Q: The target is a thioredoxin family protein from Actinomycetes, possibly just one domain of it: MQQQTLRDLGVDPGSRVTLLQFSSAFCAPCRATRRVLAGVAAMVDGVEHLEVDAESHLDAVRALDVTGTPTTLIVAGGEVVQRAGGVPTRAQVLAAVAKTLESA

The starting nanobody, numbered sequentially, is: QVQLQESGGGLVQPGGSLRLSCAASGDISSIKIVGWYRQAPGHQRELVAVKLDDGYIIYTESVKGRFTISRDNARKMVYLQMNSLKPEDTAVYYCNADDVPDSWGSDDEDDYWGQGTQVTVSS

Here is the predicted structure of the unmutated complex.
């Protein structure tokens, strides 16, 4: 179930870690989150950033239990291994990516 | 308040070695992440290596096996040992220390950067 939902959203099975961001329109915190997540993805090999509009993907929002925006799901191995709401810092994202890579 | 100062950059031949040092003005023992980043002209700043306080290390793929990050809290130092240097390693190298906030959405991040040290690997 989750694996198919993640594939349908465009999560790349070749990525070691996907930073899956759910956003909504007119959302300054979502723009701030985009900048941070995209920055980390650009800096770390094997990490991708994928941003999904929550309002046009309500089935995925329900299937993945996304309760607000911005929400970031950390995906590895076709599974959500961590989730957080709110605007992260670069260091918070790096720490989460490191934990995910260590476990793989 | 922490200030970081890099040293050890310079001009080196391909295949050579350099050790970068980063001196902190204050105690860094509680800092969650220390790291080295680099920026070549016309490129975005990229991660080279980061070391978490639990000892876990991430290297960018292009430097694995050649570069080693280390940390000496007693001396307030972060190091980057660079071996087997290549022309593509030419960049300004920046030391970073970051006291990771407890939860996402916090505004109390302490993010410290040095001024940078130039590393040039000539062909």

A: All structures and effects on binding here are computed, not measured.

Q: The first variant swaps the binder's isoleucine 33 to phenylalanine and aspartate 98 to glycine. Ile33 rests against target Ala91 and Ala95, while Asp98 touches Ala91 and forms a salt bridge with Arg90. What happens?

A: Predicted affinity is about the same, so the starting design remains the template. Phe33 keeps only Ala91, and Gly98 makes no lasting contact. The contacts don't explain why losing the salt bridge costs so little.

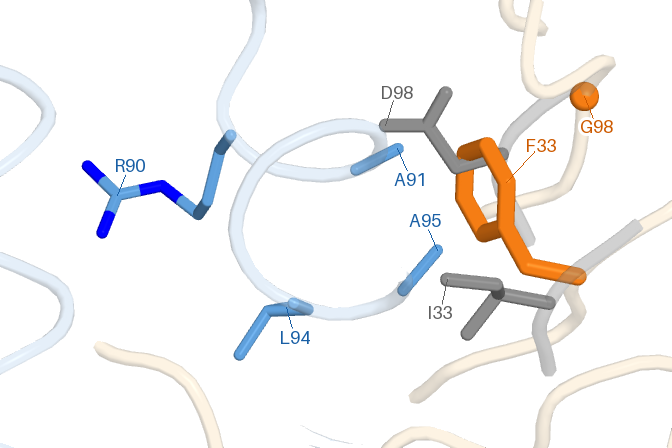
Isoleucine 33 to phenylalanine and aspartate 98 to glycine near target Arg90 and Ala91, with old side chains gray, new ones orange and target residues blue. Only one of the repeated predictions is pictured each time, with dashes for its possible hydrogen bonds; only those that persist from model to model count as bonds in the text.

Q: What about tryptophan 104 to tyrosine with glutamate 109 to histidine? In CDR3, Trp104 nestles among target Thr72, Ala84, Pro88, Gln92 and Val93, and Glu109 touches Thr89.

A: The variant badly underperforms in silico, and no reliable binding arrangement emerges. Tyrosine may be too small and polar to replace the indole, though His109 could share the blame.

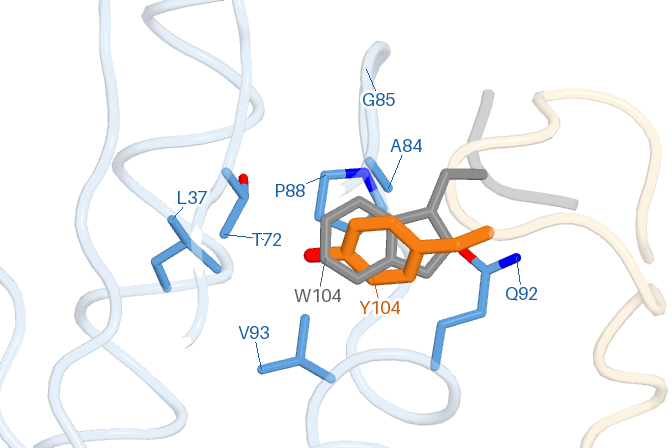
Tryptophan 104 to tyrosine, with target Thr72, Pro88 and Val93.

Q: And leucine 52 to tyrosine with aspartate 98 to isoleucine? Leu52, in CDR2, lies against target Ala98, and Asp98 pairs with Arg90.

A: Predicted affinity is far lower, and the binder's placement is uncertain. A bulky ring may crowd the target helix, and isoleucine cannot complement arginine's charge.

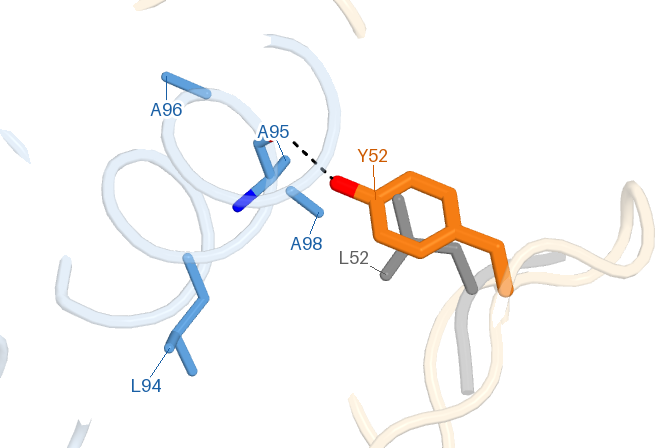
Leucine 52 to tyrosine beside target Ala95 and Ala98.

Q: Suppose aspartate 98 to isoleucine comes with glutamate 109 to valine, replacing the acids that meet target Arg90 and Thr89.

A: That is predicted to impair binding, with no dependable model of the complex. Two hydrophobic side chains may suit this polar spot poorly.

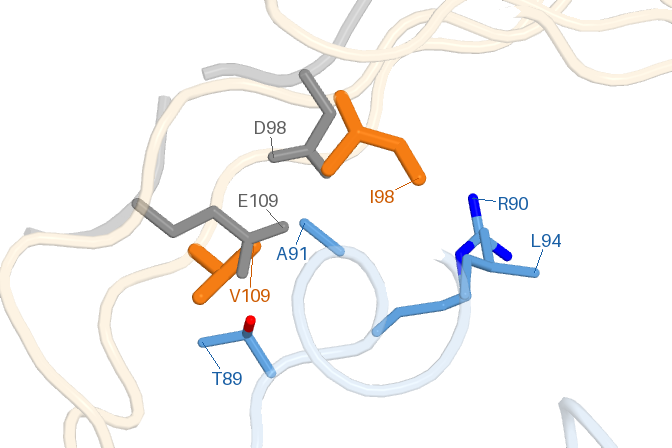
Glutamate 109 to valine and aspartate 98 to isoleucine near target Thr89 and Arg90.

Q: How about glycine 105 to tyrosine and aspartate 111 to tyrosine? Gly105 grazes target Val87, and Asp111 also forms a salt bridge with Arg90.

A: The pair is predicted to diminish binding sharply, leaving the docking unresolved. The loop may need glycine's flexibility, Arg90 may need the acid, or both.

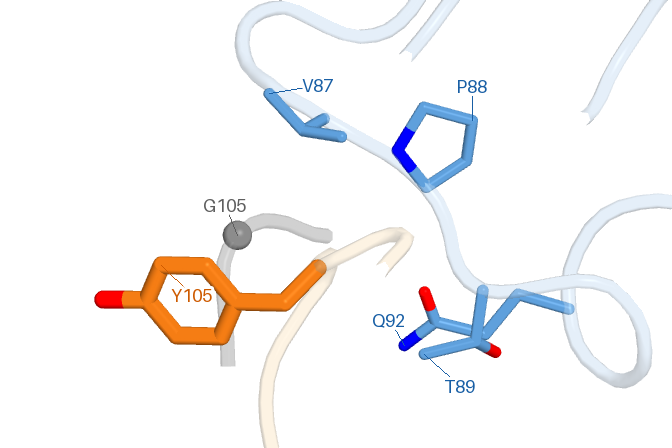
Glycine 105 to tyrosine near target Val87 and Pro88.

Q: What does proline 101 to leucine do alone? This CDR3 proline only brushes target Gln92.

A: Predicted binding is essentially unchanged, and the template stays. Leu101 gains a backbone hydrogen bond to Gln92, without evident benefit.

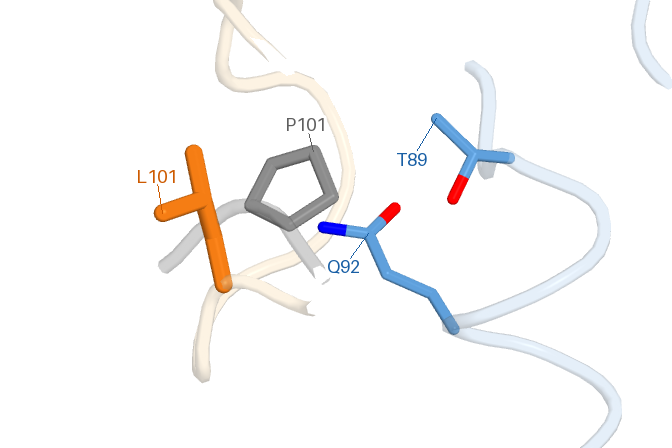
Proline 101 to leucine near target Thr89 and Gln92.

Q: Next come isoleucine 33 to glycine and aspartate 98 to serine, at the positions facing target Ala91, Ala95 and Arg90.

A: This variant is predicted to bind more weakly, and its position on the target is doubtful. Shrinking both side chains may leave too little contact with the helix.

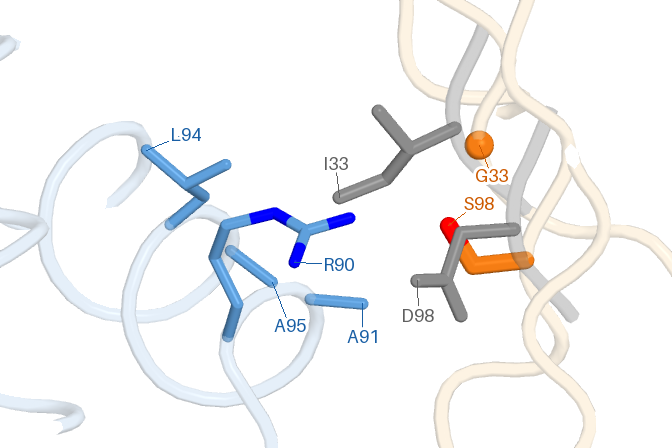
Aspartate 98 to serine and isoleucine 33 to glycine facing target Arg90, Ala91 and Ala95.

Q: What of tyrosine 56 to alanine with aspartate 111 to glutamate? Tyr56, in CDR2, covers target Ala98, Leu101 and Glu102, and Asp111 pairs with Arg90.

A: The variant outperforms the template in silico and takes its place. Ala56 touches only Ala98, and Glu111 keeps the salt bridge. Less bulk may let CDR2 settle, or the longer acid may reach Arg90 more comfortably; the two effects cannot be separated.

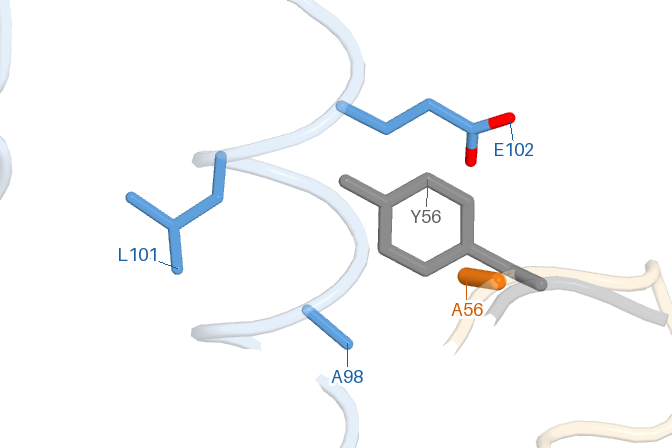
Tyrosine 56 to alanine beside target Ala98, Leu101 and Glu102.

Q: On that template, what about isoleucine 33 to tyrosine and asparagine 96 to glycine? Ile33 now skims target Ala91, Leu94 and Ala95, and Asn96 lightly meets Arg90.

A: Predicted affinity falls steeply, and no trustworthy complex forms. Such light contacts explain little, though glycine might loosen the base of CDR3.

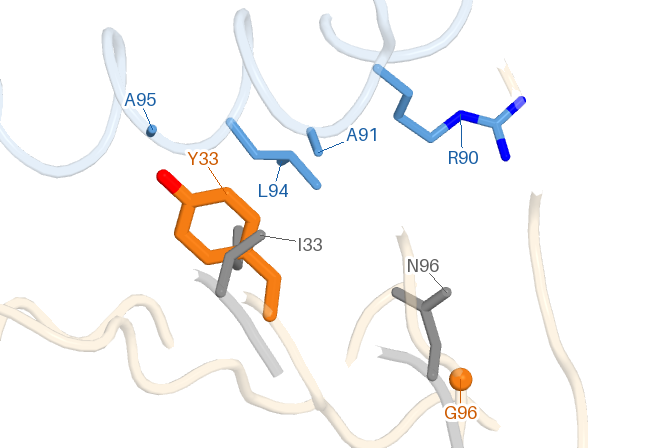
Isoleucine 33 to tyrosine and asparagine 96 to glycine near target Arg90 and Leu94.

Q: And lysine 32 to glutamine with tryptophan 104 to isoleucine? Lys32, in CDR1, has no stable contact, while Trp104 occupies the patch around target Pro88 and Val93.

A: The variant is predicted to bind far more weakly. Neither new residue engages the target, and framework contacts rearrange. Losing the broad indole is the likelier cause, since hydrophobicity alone does not keep isoleucine on the patch.

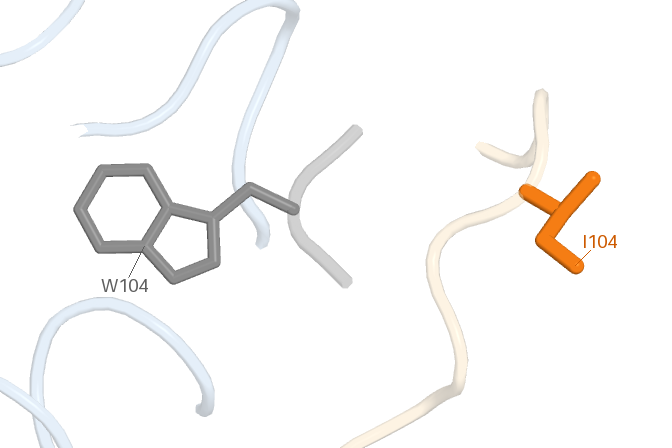
Tryptophan 104 to isoleucine, with the old binder laid onto the new pose and no target residue close enough to draw.

Q: What if tryptophan 104 to phenylalanine comes with asparagine 96 to glycine, altering that same patch contact and the light touch on target Arg90?

A: It underperforms by a wide margin in silico. The binder shifts, and neither new residue holds the target. Even an aromatic substitute seems insufficient at 104, although every swap there has a companion.

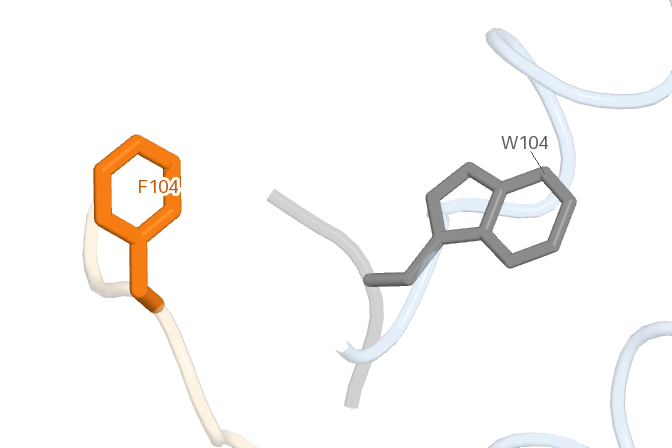
Tryptophan 104 to phenylalanine, with the old binder overlaid on the new pose and no target residue near enough to show.

Q: How do aspartate 98 to leucine and valine 100 to leucine fare? Asp98 bridges to target Arg90, and Val100 sits against Ala91 and Gln92.

A: Together they are predicted to diminish binding. Leu100 additionally reaches Ala95, and Leu98 touches Arg90 and Ala91, but the salt bridge is gone and the binder's Tyr37 loses its contact with Arg90. Extra nonpolar contact apparently does not compensate.

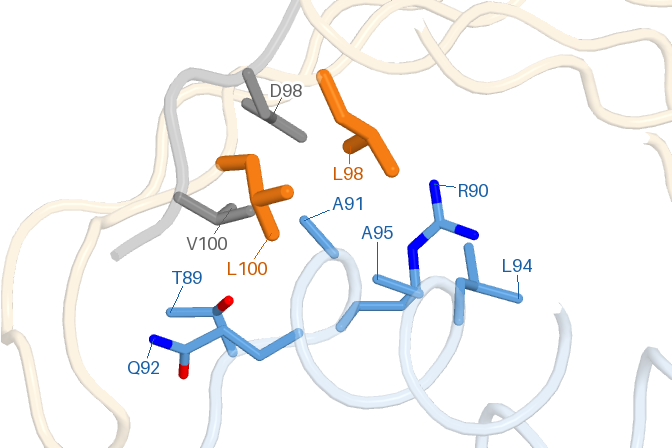
Valine 100 to leucine and aspartate 98 to leucine along target Arg90, Ala91, Gln92 and Ala95.

Q: Consider lysine 32 to arginine with leucine 52 to glycine. Lys32 has no regular partner, and Leu52 now lies along target Ala95, Ala98 and Lys99.

A: Predicted affinity is lower. Neither Arg32 nor Gly52 stays in touch with the target, so stripping the side chain from 52 is the probable cost.

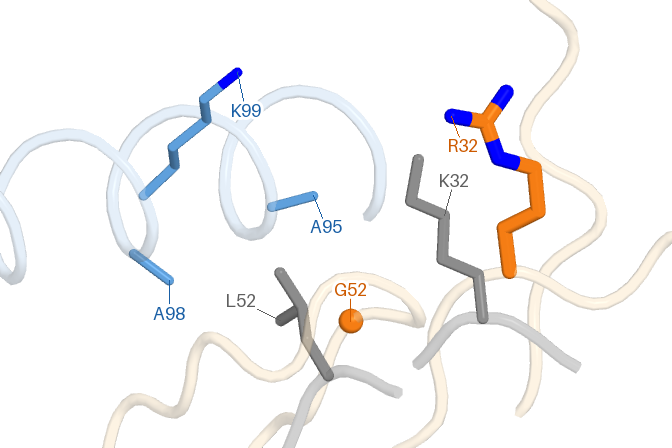
Leucine 52 to glycine and lysine 32 to arginine, with target Ala95, Ala98 and Lys99.

Q: What about aspartate 98 to leucine by itself, at the position meeting target Arg90 and Ala91?

A: The swap is predicted to impair binding. Leu98 keeps only Ala91, and the binder's Tyr37 again leaves Arg90. This isolates a preference for aspartate over leucine. Since the earlier glycine variant holds level, the penalty may reflect hydrophobic bulk beside the arginine as well as lost charge.

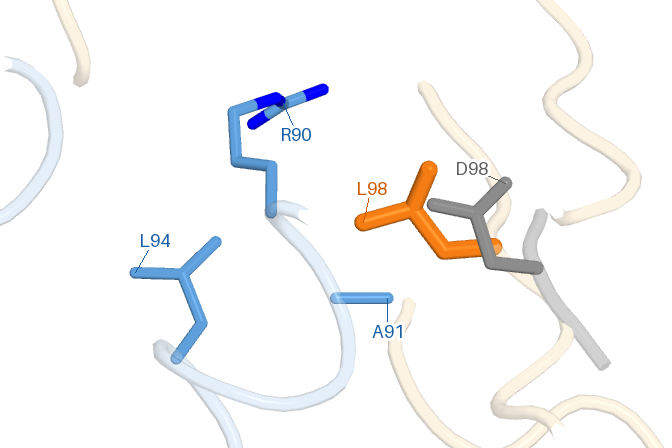
Aspartate 98 to leucine beside target Arg90, Ala91 and Leu94.

Q: And leucine 52 to proline alone, where the leucine contacts target Ala95, Ala98 and Lys99?

A: This is predicted to boost binding, and the variant becomes the template. Pro52 touches only Ala98, but the binder's Ala56 gains a backbone-to-backbone hydrogen bond with that residue. Ile33 reaches target Leu94 and Val100 reaches Ala95, while Glu109 releases Thr89. Proline probably shapes CDR2 to fit the helix, retaining a compact contact that glycine lacks.

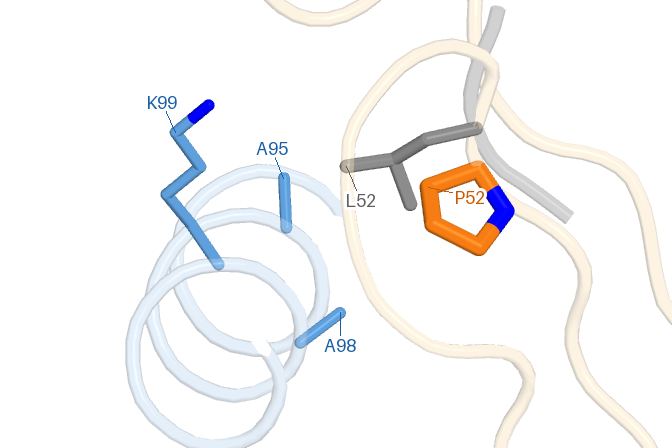
Leucine 52 to proline against target Ala95, Ala98 and Lys99.

Q: What follows from aspartate 98 to histidine with glutamate 111 to alanine? Both acids form salt bridges with target Arg90.

A: Predicted affinity is much lower. His98 touches only Ala91, Ala111 makes no lasting contact, and the binder's Tyr37 loses its hydrogen bond to Arg90. Removing both acids seems to dismantle the network around the arginine.

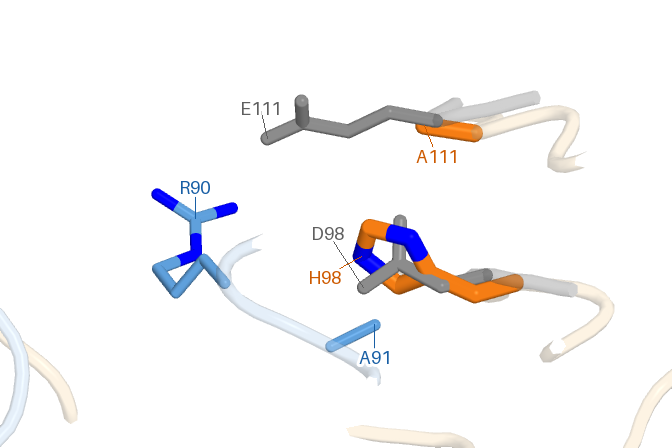
Aspartate 98 to histidine and glutamate 111 to alanine near target Arg90 and Ala91.

Q: How about aspartate 99 to threonine with proline 101 to tyrosine? Asp99 grazes target Ala91, and Pro101 now touches Gln92, with a backbone hydrogen bond to it.

A: The pair is predicted to improve binding and is carried into the template. Thr99 still only grazes Ala91, and Tyr101 retains the backbone bond. The binder's Glu109 regains Thr89 and now hydrogen-bonds to Gln92. CDR3 may be settling differently, but neither swap can be credited alone.

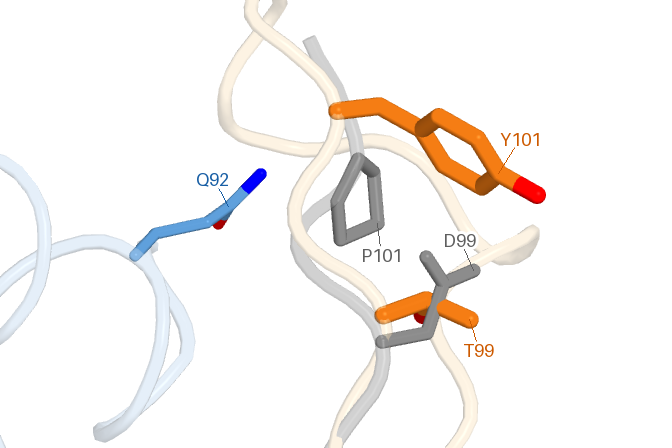
Proline 101 to tyrosine and aspartate 99 to threonine near target Gln92.

Q: And alanine 56 to tyrosine with aspartate 107 to glutamate? Ala56 has its backbone bond to target Ala98 and touches Leu101 and Glu102, while Asp107 has no steady partner.

A: The variant underperforms in silico. Tyr56 keeps those contacts and also leans on Ala98, and Glu107 stays unengaged. However, the binder's Asp54, Ile58 and Val100 lose contact with target Lys99, Leu101 and Ala95, respectively. The ring may displace its neighbours, though the swap at 107 could contribute.

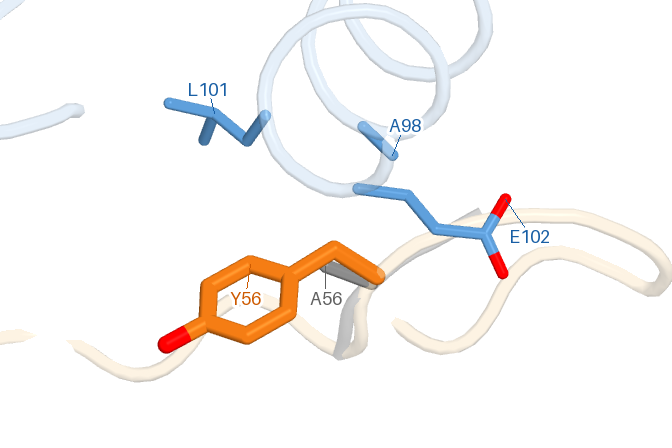
Alanine 56 to tyrosine against target Ala98, Leu101 and Glu102.

Q: Which design is best overall?

A: The one carrying Pro52, Ala56, Thr99, Tyr101 and Glu111. It is predicted to bind far more tightly than the starting nanobody, with a confidently modelled interface: QVQLQESGGGLVQPGGSLRLSCAASGDISSIKIVGWYRQAPGHQRELVAVKPDDGAIIYTESVKGRFTISRDNARKMVYLQMNSLKPEDTAVYYCNADTVYDSWGSDDEDEYWGQGTQVTVSS

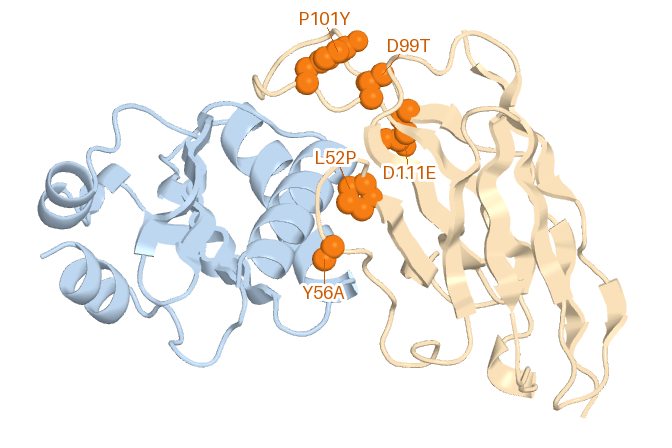
The final complex, with the target pale blue, the binder pale orange and the side chains that differ from the start as orange spheres.

Q: What does this target want from a binder?

A: The predictions favor tryptophan at binder position 104, against the target's Thr72, Ala84, Pro88, Gln92 and Val93, with glycine at 105, whose backbone bonds to Val87. They favor polar partners for target Arg90: acids at 98 and 111, supported by hydrogen bonds from Tyr37 and Asn96. Target Gln92 takes hydrogen bonds from the binder's Glu109 and the backbone at 101 and 103.

Along the target helix from Ala91 to Glu102, the models favor compact nonpolar side chains, with Pro52 and Ala56 joined by Ile33, Leu47, Ile58 and Val100. They argue against smaller replacements for Trp104, large hydrophobic residues at 98, removing both acids from Arg90, and tyrosine at 52 or 56, although much of that evidence comes from paired swaps.